Biochemist: The target is a DUF1488 domain-containing protein from Burkholderiaceae, or possibly one domain of it: MDASFQISDAQSPTLGDYLSFTITDGAVTVPGRISGTALAVLSPDLDRETAFEANRERIRKAAFEMRRINPGLDMINLGSDNFSS

The starting design is an antibody Fv: VH: QVQLVQSGAEVKKPGSSVKVSCKASGGTFRTRGISWVRQAPGQGLEWMGGISPIDGKPNYAQKFQGRVTITADESTSTAYMELSSLRSEDTAVYYCARADRGDYFGSDDFDSGMAIWGQGTTVTVSS VL: QSALTQPASVSASPGQSITISCTGTSSDIWLLAPISWYQQHPGKAPKLLIFDVTNRPSGVSHRFSGSKSGNTASLTISGLQAEDEADYYCASDDSSFREVFGTGTKVTVL

Computed backbone of the complex, before any changes:
Amino acid sequence: MDASFQISDAQSPTLGDYLSFTITDGAVTVPGRISGTALAVLSPDLDRETAFEANRERIRKAAFEMRRINPGLDMINLGSDNFSS
Amino acid sequence: QVQLVQSGAEVKKPGSSVKVSCKASGGTFRTRGISWVRQAPGQGLEWMGGISPIDGKPNYAQKFQGRVTITADESTSTAYMELSSLRSEDTAVYYCARADRGDYFGSDDFDSGMAIWGQGTTVTVSS
Amino acid sequence: QSALTQPASVSASPGQSITISCTGTSSDIWLLAPISWYQQHPGKAPKLLIFDVTNRPSGVSHRFSGSKSGNTASLTISGLQAEDEADYYCASDDSSFREVFGTGTKVTVL
């Protein structure tokens, strides 16, 4: 996974328990989301935004893997299963 | 069953303000994640703003920035929308709404829809 | 003007299928990503039919389905029934996480 693959800072939506971010893969940008449950799995004692920052590299790697496996997806959704083991 | 119950109809003069309440009831229920949507007679749905379920901060539609204030009181499970400097064009039905799950554990759902709606509050602005 | 455009009206006979389109009018990558659909009967609050492009809440008929291709999302109503006569709205976030409603479609059952 090279330096041309990046994720933005997290942003809070108005409706649901998840954080949103933008994936930059070279010249292409793709929307991404990570569920509140996935963030709790990653850091059970942190608020959502702090958990995102504490785990940014793990989230970036999971987004990279999802995009590699599913290159046709219009949006990358990261749930608890993306971080299990 | 979770319900959103809004305050009653109001008749207002131009230049005044209106504050509509939206009380959540029926189980363990937080008022974060409440959005406000209005509909003028014969017109479509128009989102006014809402309160983030994550950090409790409001986000407002650009059209209403400066005129709308959206707040919540968790101790009474009540959200409020106040619209100031009323004009005749503000005559509408005002709804509060939220996603089905505002604060939940053990789910990877990405609730991006307003599943729960109040009954609506008619606000009429006339001189 | 809304950034999400729908046809003003669609009509069909009972038992037929219809599709309502919802097209993004900007290059915002978030527009159309988390698409939801609402049904509204006259004098009633809207009812959520579809969220997150394809997900049907509990209690919503399987006759309603959602899809997306390119810059267009679609709501399909199969086996059209008289009670499906209503207004239909798509909705999504924009890149500032403000909700955007589509222009609305009136469905008439002939």

How does it sit?

Structural biologist: All structures here are models, and whether a mutation helps, harms or preserves binding is computed, not measured. Numbering is sequential along each chain. HC and LC mark the antibody's heavy and light chains; residues without a prefix are the target's.

HC CDR-H3 lies across the target's strands, with HC Phe110 against Tyr18, Arg33, Ile34, Ser35 and Asn77, and HC Asp108 hydrogen-bonded to Ser35 and Ser80. CDR-H2 and CDR-L3 meet the loop from Gln11 to Asp17. LC Trp30 rests on Ser20, Pro31, Arg33 and Met75, and LC Asp52 forms a salt bridge with Arg33.

Biochemist: What does HC p.Ser35Asp + HC p.Ala99Gly + LC p.Phe97Leu do?

Structural biologist: It is expected to enhance affinity, and becomes the parent sequence. HC Ser35 in CDR-H1 only grazes the target loop, whereas aspartate hydrogen-bonds to Thr14 and packs against Leu15. HC Gly99 largely gives up alanine's contact with Leu15. In CDR-L3, leucine keeps phenylalanine's contacts with Gln11 and Ser20 and adds Ser12 and Pro13, though a backbone hydrogen bond to Thr14 goes. LC Ser95 gains one to Gln11, while CDR-H2 loses some packing. The loop may fit better overall, but no single mutation can take the credit.

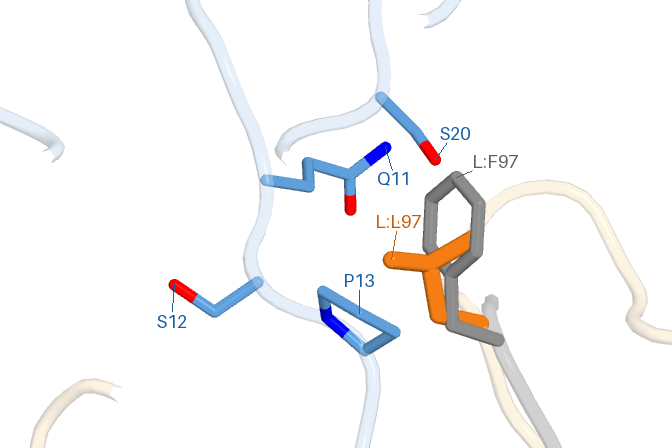
LC p.Phe97Leu beside Gln11, Ser12, Pro13 and Ser20, with the old side chain gray, the new one orange and target residues blue. Here and below, any dashes link polar atoms that lie close in one sampled model; the text follows the consensus of the predictions, so the two can differ.

Biochemist: And HC p.Asp111Leu?

Structural biologist: Predicted affinity falls. This CDR-H3 aspartate only brushes Leu15, Gly16 and Tyr18, and leucine just brushes the last two. The contacts explain little; perhaps a greasy side chain is unfavorable where it has so little to bury against.

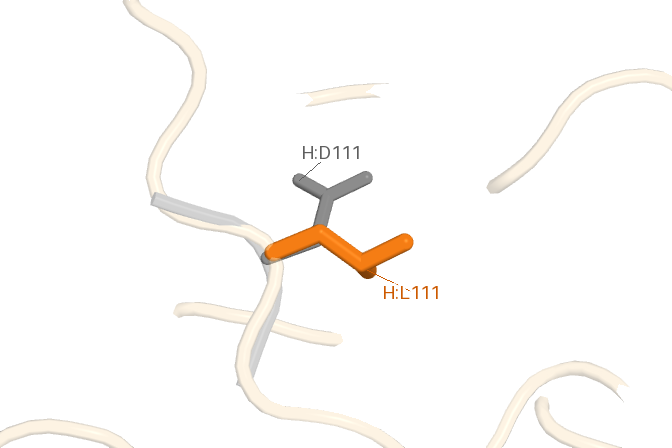
HC p.Asp111Leu, with no target residue near enough to be drawn.

Biochemist: What happens with HC p.Phe110Gln?

Structural biologist: That is a predicted loss. Glutamine retains Tyr18 and Ser35 but lets go of Arg33, Ile34 and Asn77. A flexible polar side chain probably cannot cover these strands as a flat aromatic ring does.

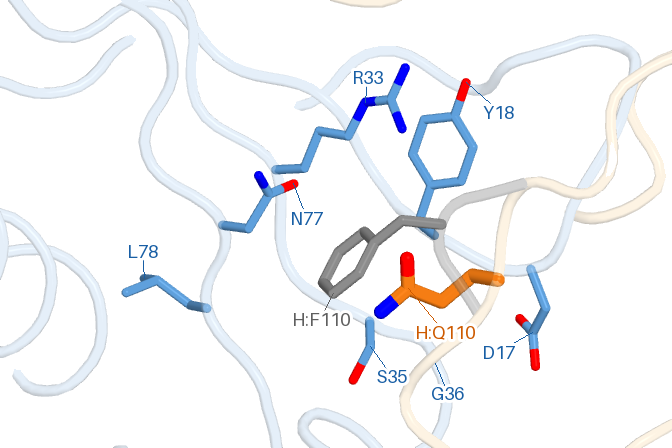
HC p.Phe110Gln with nearby target residues including Tyr18, Arg33, Ser35 and Asn77.

Biochemist: How about LC p.Pro34Ile, in CDR-L1?

Structural biologist: Predicted affinity is about unchanged, so the parent sequence stays. Proline packs against Met75, and isoleucine reaches Arg33 as well. Either nonpolar residue seems acceptable, and the extra contact brings no clear benefit.

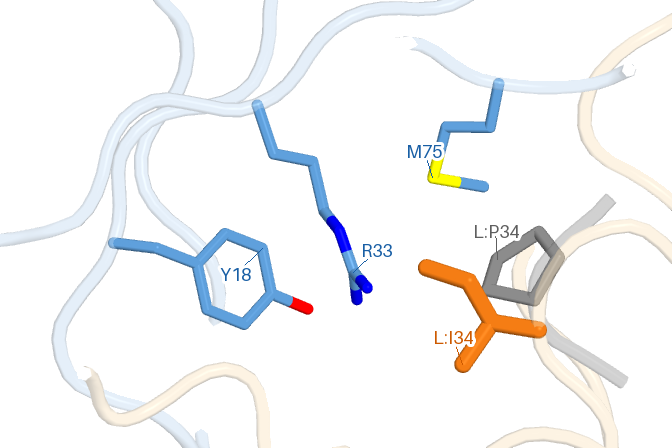
LC p.Pro34Ile beside Tyr18, Arg33 and Met75.

Biochemist: What about HC p.Asp35Ser + LC p.Trp30Phe + LC p.Leu97Phe?

Structural biologist: This design scores far below the parent sequence in the predictions. Two mutations restore starting residues, removing the HC Asp35 hydrogen bond to Thr14 and the LC Leu97 contacts with Ser12 and Pro13. The LC Ser95 bond to Gln11 goes too. LC Trp30 only skims Pro31 in the parent sequence, and phenylalanine packs against it, but neither that nor added HC packing compensates. The weakened grip on the loop is a plausible cause.

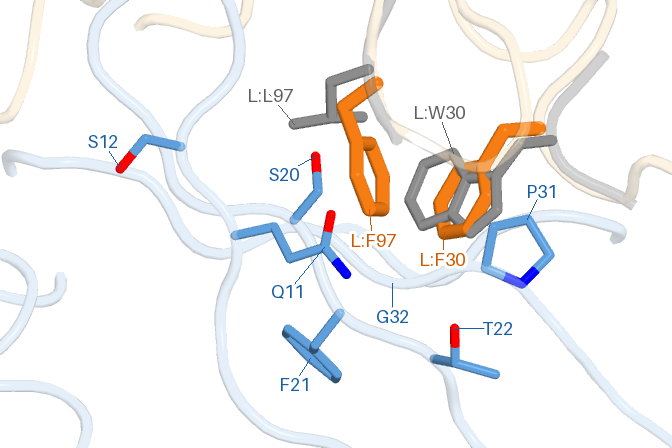
LC p.Leu97Phe and LC p.Trp30Phe with target residues including Gln11, Ser12, Ser20 and Pro31.

Biochemist: Does HC p.Asp109Ser change anything?

Structural biologist: The prediction is essentially level. Both residues make only glancing contact with Asp17, Tyr18 and Ser35, so this CDR-H3 position appears not to need its charge.

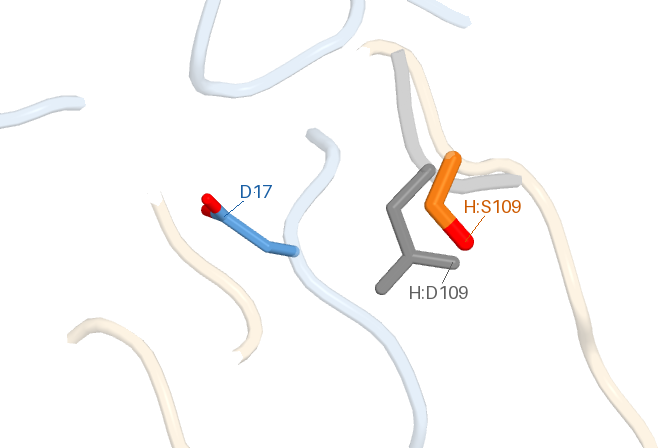
HC p.Asp109Ser near Asp17.

Biochemist: And LC p.Ile29Thr + LC p.Trp30Gly?

Structural biologist: The pair is expected to reduce affinity. LC position 29 has no stable contact before or after, and glycine loses only tryptophan's light touch on Pro31. That hardly explains the result, though removing two hydrophobic side chains might loosen CDR-L1 itself.

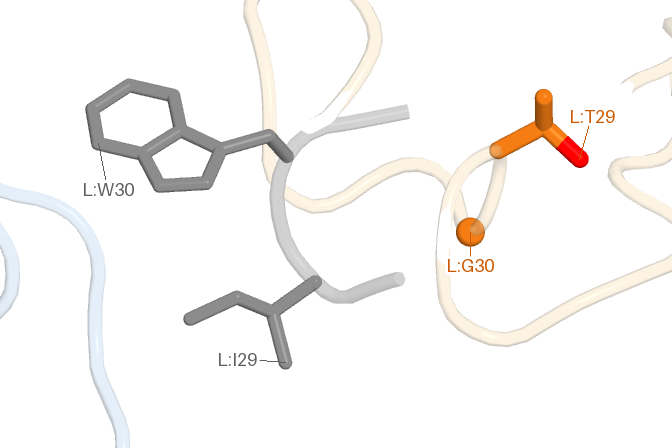
LC p.Trp30Gly and LC p.Ile29Thr, with the old binder overlaid on the new pose and no target residue close enough to draw.

Biochemist: How does HC p.Ile51Met + HC p.Asp111Asn fare?

Structural biologist: It scores about even with the parent sequence in the model. Methionine in CDR-H2 grazes Thr14 as isoleucine does, and asparagine keeps aspartate's faint contacts. Taken with the leucine result, this suggests HC position 111 prefers a polar residue, charged or not.

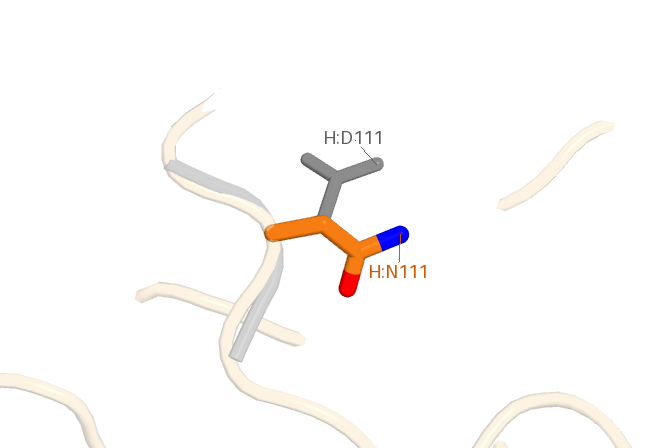
HC p.Asp111Asn, with no target residue within drawing range.

Biochemist: What comes of HC p.Ser112Asn + LC p.Trp30Arg + LC p.Leu97Gly?

Structural biologist: A large predicted loss. Glycine has no side chain to replace leucine's packing on Gln11, Ser12, Pro13 and Ser20, and the LC Ser95 bond to Gln11 disappears. LC Arg30 finds no lasting partner. HC Asn112 packs on Tyr18, which serine only brushes, and HC Ser52 gains a hydrogen bond to Ser12, but these fall short. The missing leucine is a likely contributor, although it is not isolated.

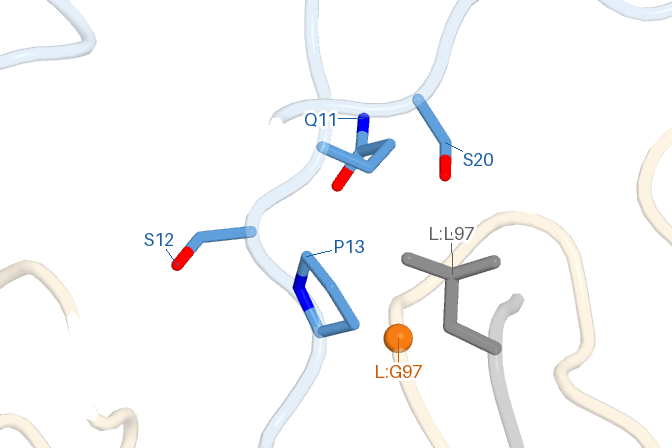
LC p.Leu97Gly beside Gln11, Ser12, Pro13 and Ser20.

Biochemist: And HC p.Asp108Ser + HC p.Ser112Val + LC p.Asp52Gln?

Structural biologist: Predicted affinity falls steeply, and the model cannot place the antibody reliably, so the new contacts are unknown. In the parent sequence, HC Asp108 bonds to Ser35 and Ser80, LC Asp52 pairs with Arg33, and HC Ser112 touches only lightly. Removing both carboxylates may take away two anchors at once.

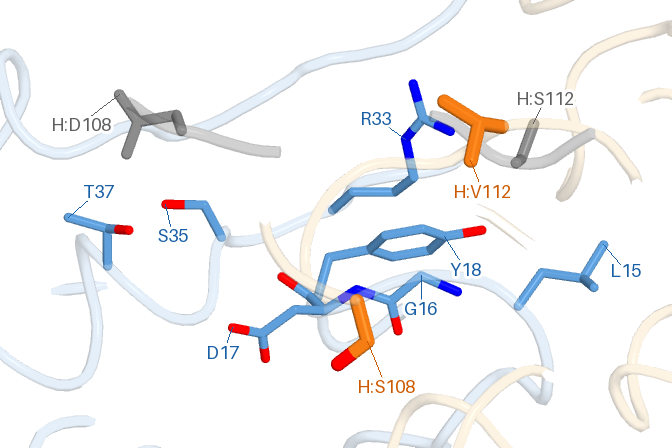
HC p.Asp108Ser and HC p.Ser112Val, overlaid on the earlier design's pose, with target residues including Leu15, Tyr18, Arg33 and Ser35.

Biochemist: What of HC p.Asp108Asn + LC p.Trp30Phe + LC p.Leu97Gly?

Structural biologist: This is expected to reduce affinity greatly, again without a trustworthy pose. Asparagine resembles aspartate in size but swaps an accepting oxygen for a donor group, which could upset the bonds to Ser35 and Ser80. However, LC Gly97 also appears in another heavy predicted loss, as does LC Phe30, so the cause cannot be assigned.

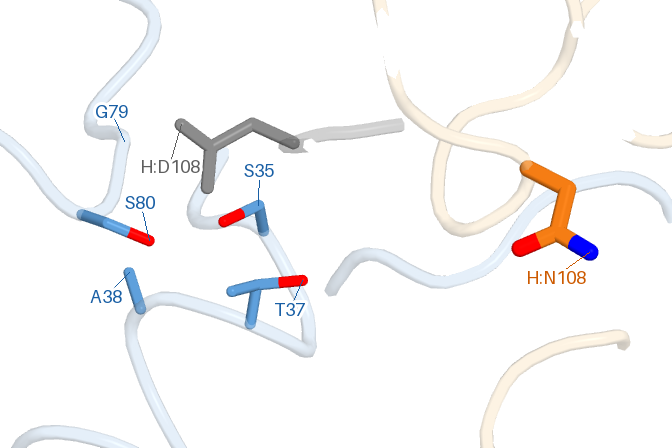
HC p.Asp108Asn, overlaid on the earlier design's pose, near Ser35, Thr37, Gly79 and Ser80.

Biochemist: What does LC p.Asp93Asn do?

Structural biologist: Predicted affinity holds steady. Neither residue at this CDR-L3 position keeps a contact with the target. HC Ile54 picks up packing on Ser12 and Leu19, without evident benefit, and the mutation is not kept.

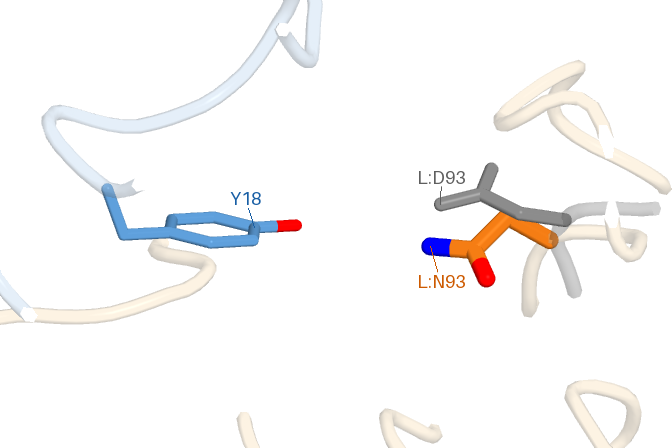
LC p.Asp93Asn near Tyr18.

Biochemist: How about HC p.Ile51Leu + HC p.Gly106Ser + HC p.Phe110Trp?

Structural biologist: It scores below the parent sequence computationally. Tryptophan keeps all of phenylalanine's partners and adds Leu78, but LC Pro34 loses Met75. HC Leu51 still grazes Thr14, while HC Ser106 lacks glycine's faint contact with Thr37. The larger ring might crowd the site, or serine might restrict CDR-H3; the design cannot distinguish these.

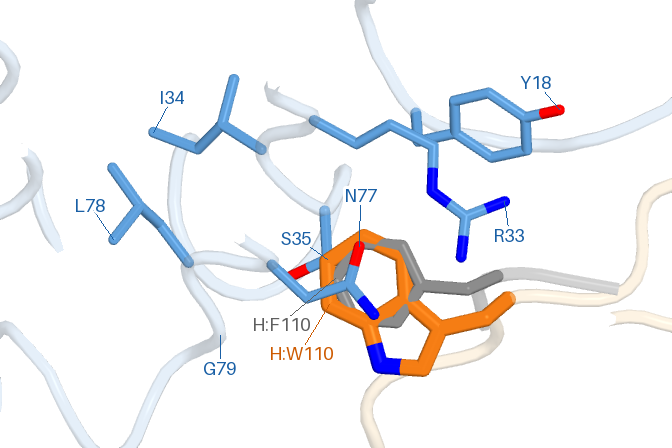
HC p.Phe110Trp among target residues including Tyr18, Arg33, Ser35, Asn77 and Leu78.

Biochemist: And LC p.Asp52Glu?

Structural biologist: That gives a predicted gain and becomes the parent sequence. The salt bridge from CDR-L2 to Arg33 is present before and after. Glutamate carries the same charge one methylene farther out, so it may meet the arginine with better geometry.

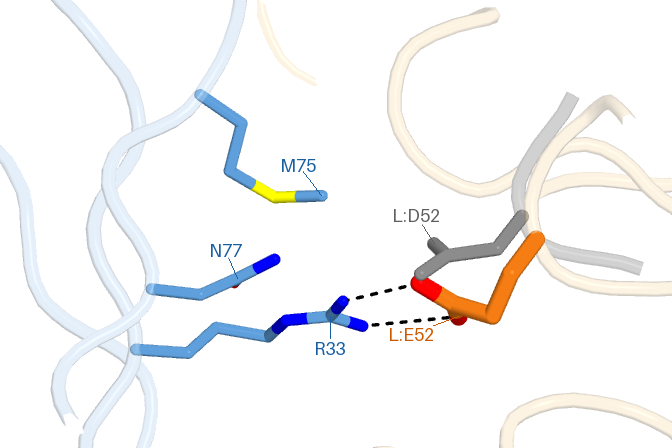
LC p.Asp52Glu beside Arg33, Met75 and Asn77.

Biochemist: What happens with HC p.Pro53Tyr + HC p.Gly113Ser?

Structural biologist: Predicted affinity rises, and both are carried forward. Proline in CDR-H2 packs on Thr14 and Gly16, yet tyrosine makes no consistent contact, and serine merely brushes Leu15, as glycine does. The effect looks indirect. HC Arg32 now lies against Leu15, Gly16 and Asp17, and HC Asp55 no longer sits near the like charge of Glu49. These shifts may outweigh losing the HC Ser52 bond to Pro13's backbone and the HC Met114 contact with Leu15. Which mutation drives them is unresolved.

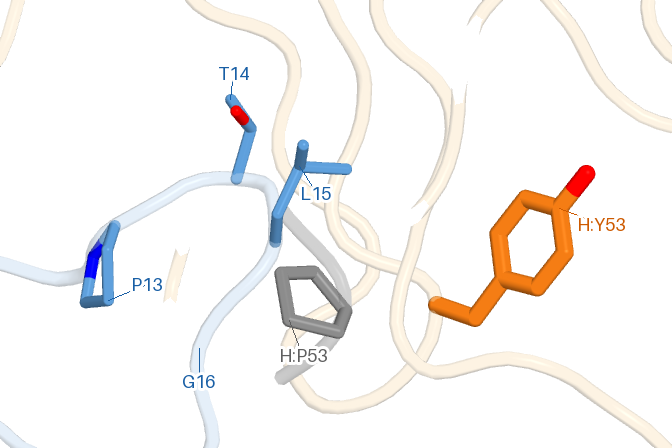
HC p.Pro53Tyr near Pro13, Thr14, Leu15 and Gly16.

Biochemist: And HC p.Ser107Gly + HC p.Phe110Leu + LC p.Glu52His?

Structural biologist: Predicted affinity drops sharply, and no dependable pose emerges. The mutations replace the serine whose backbone bonds to Thr37, the ring covering the strands, and the charge paired with Arg33. Glycine could still make a backbone bond, but leucine is not flat and histidine is not acidic, so those are plausible causes.

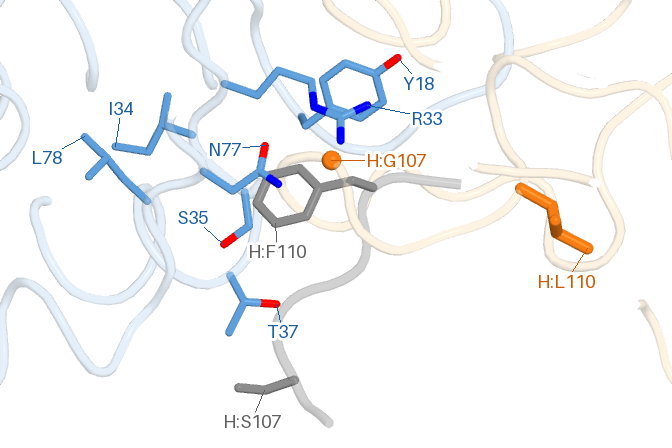
HC p.Phe110Leu and HC p.Ser107Gly, overlaid on the earlier design's pose, with target residues including Tyr18, Arg33, Thr37 and Asn77.

Biochemist: Which design is best overall?

Structural biologist: The one carrying HC p.Ser35Asp + HC p.Pro53Tyr + HC p.Ala99Gly + HC p.Gly113Ser + LC p.Asp52Glu + LC p.Phe97Leu. It is predicted to bind far better than the start, with a confidently modelled interface.

Its sequence is: VH: QVQLVQSGAEVKKPGSSVKVSCKASGGTFRTRGIDWVRQAPGQGLEWMGGISYIDGKPNYAQKFQGRVTITADESTSTAYMELSSLRSEDTAVYYCARGDRGDYFGSDDFDSSMAIWGQGTTVTVSS VL: QSALTQPASVSASPGQSITISCTGTSSDIWLLAPISWYQQHPGKAPKLLIFEVTNRPSGVSHRFSGSKSGNTASLTISGLQAEDEADYYCASDDSSLREVFGTGTKVTVL

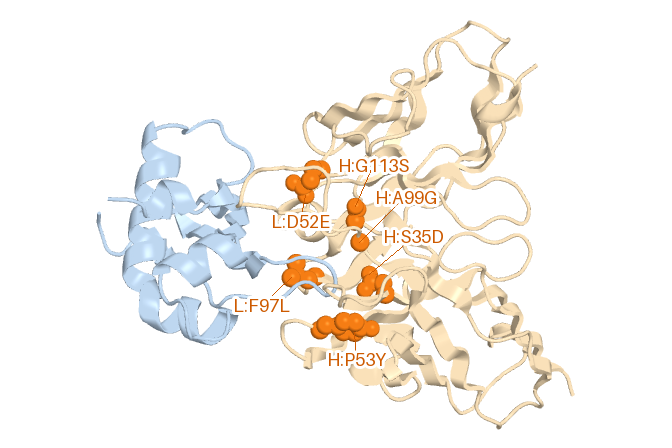
The whole final complex, with the target pale blue, the binder pale orange and side chains that differ from the start as orange spheres.

Biochemist: So what does this target want from a binder?

Structural biologist: On the strands, the predictions favor phenylalanine at HC 110 over Tyr18, Arg33 and Asn77, and an acid at LC 52 for Arg33, with glutamate ahead of aspartate. They also support keeping HC Asp108 for Ser35 and Ser80, though it is only ever changed alongside other residues.

For the Gln11 to Asp17 loop, the favored combination has leucine at LC 97, aspartate at HC 35 bonding to Thr14, and HC Arg32 lying alongside. In the final model, HC Asp55 and HC Lys57 add complementary charges for Arg48 and Glu49.

The predictions disfavor glutamine at HC 110, leucine at HC 111, and combinations that remove the anchoring acids, strip LC 97 to glycine or pare down LC Ile29 and LC Trp30. HC 109, LC 34 and LC 93 tolerate the substitutions tried, and extra contacts alone do not ensure a predicted gain.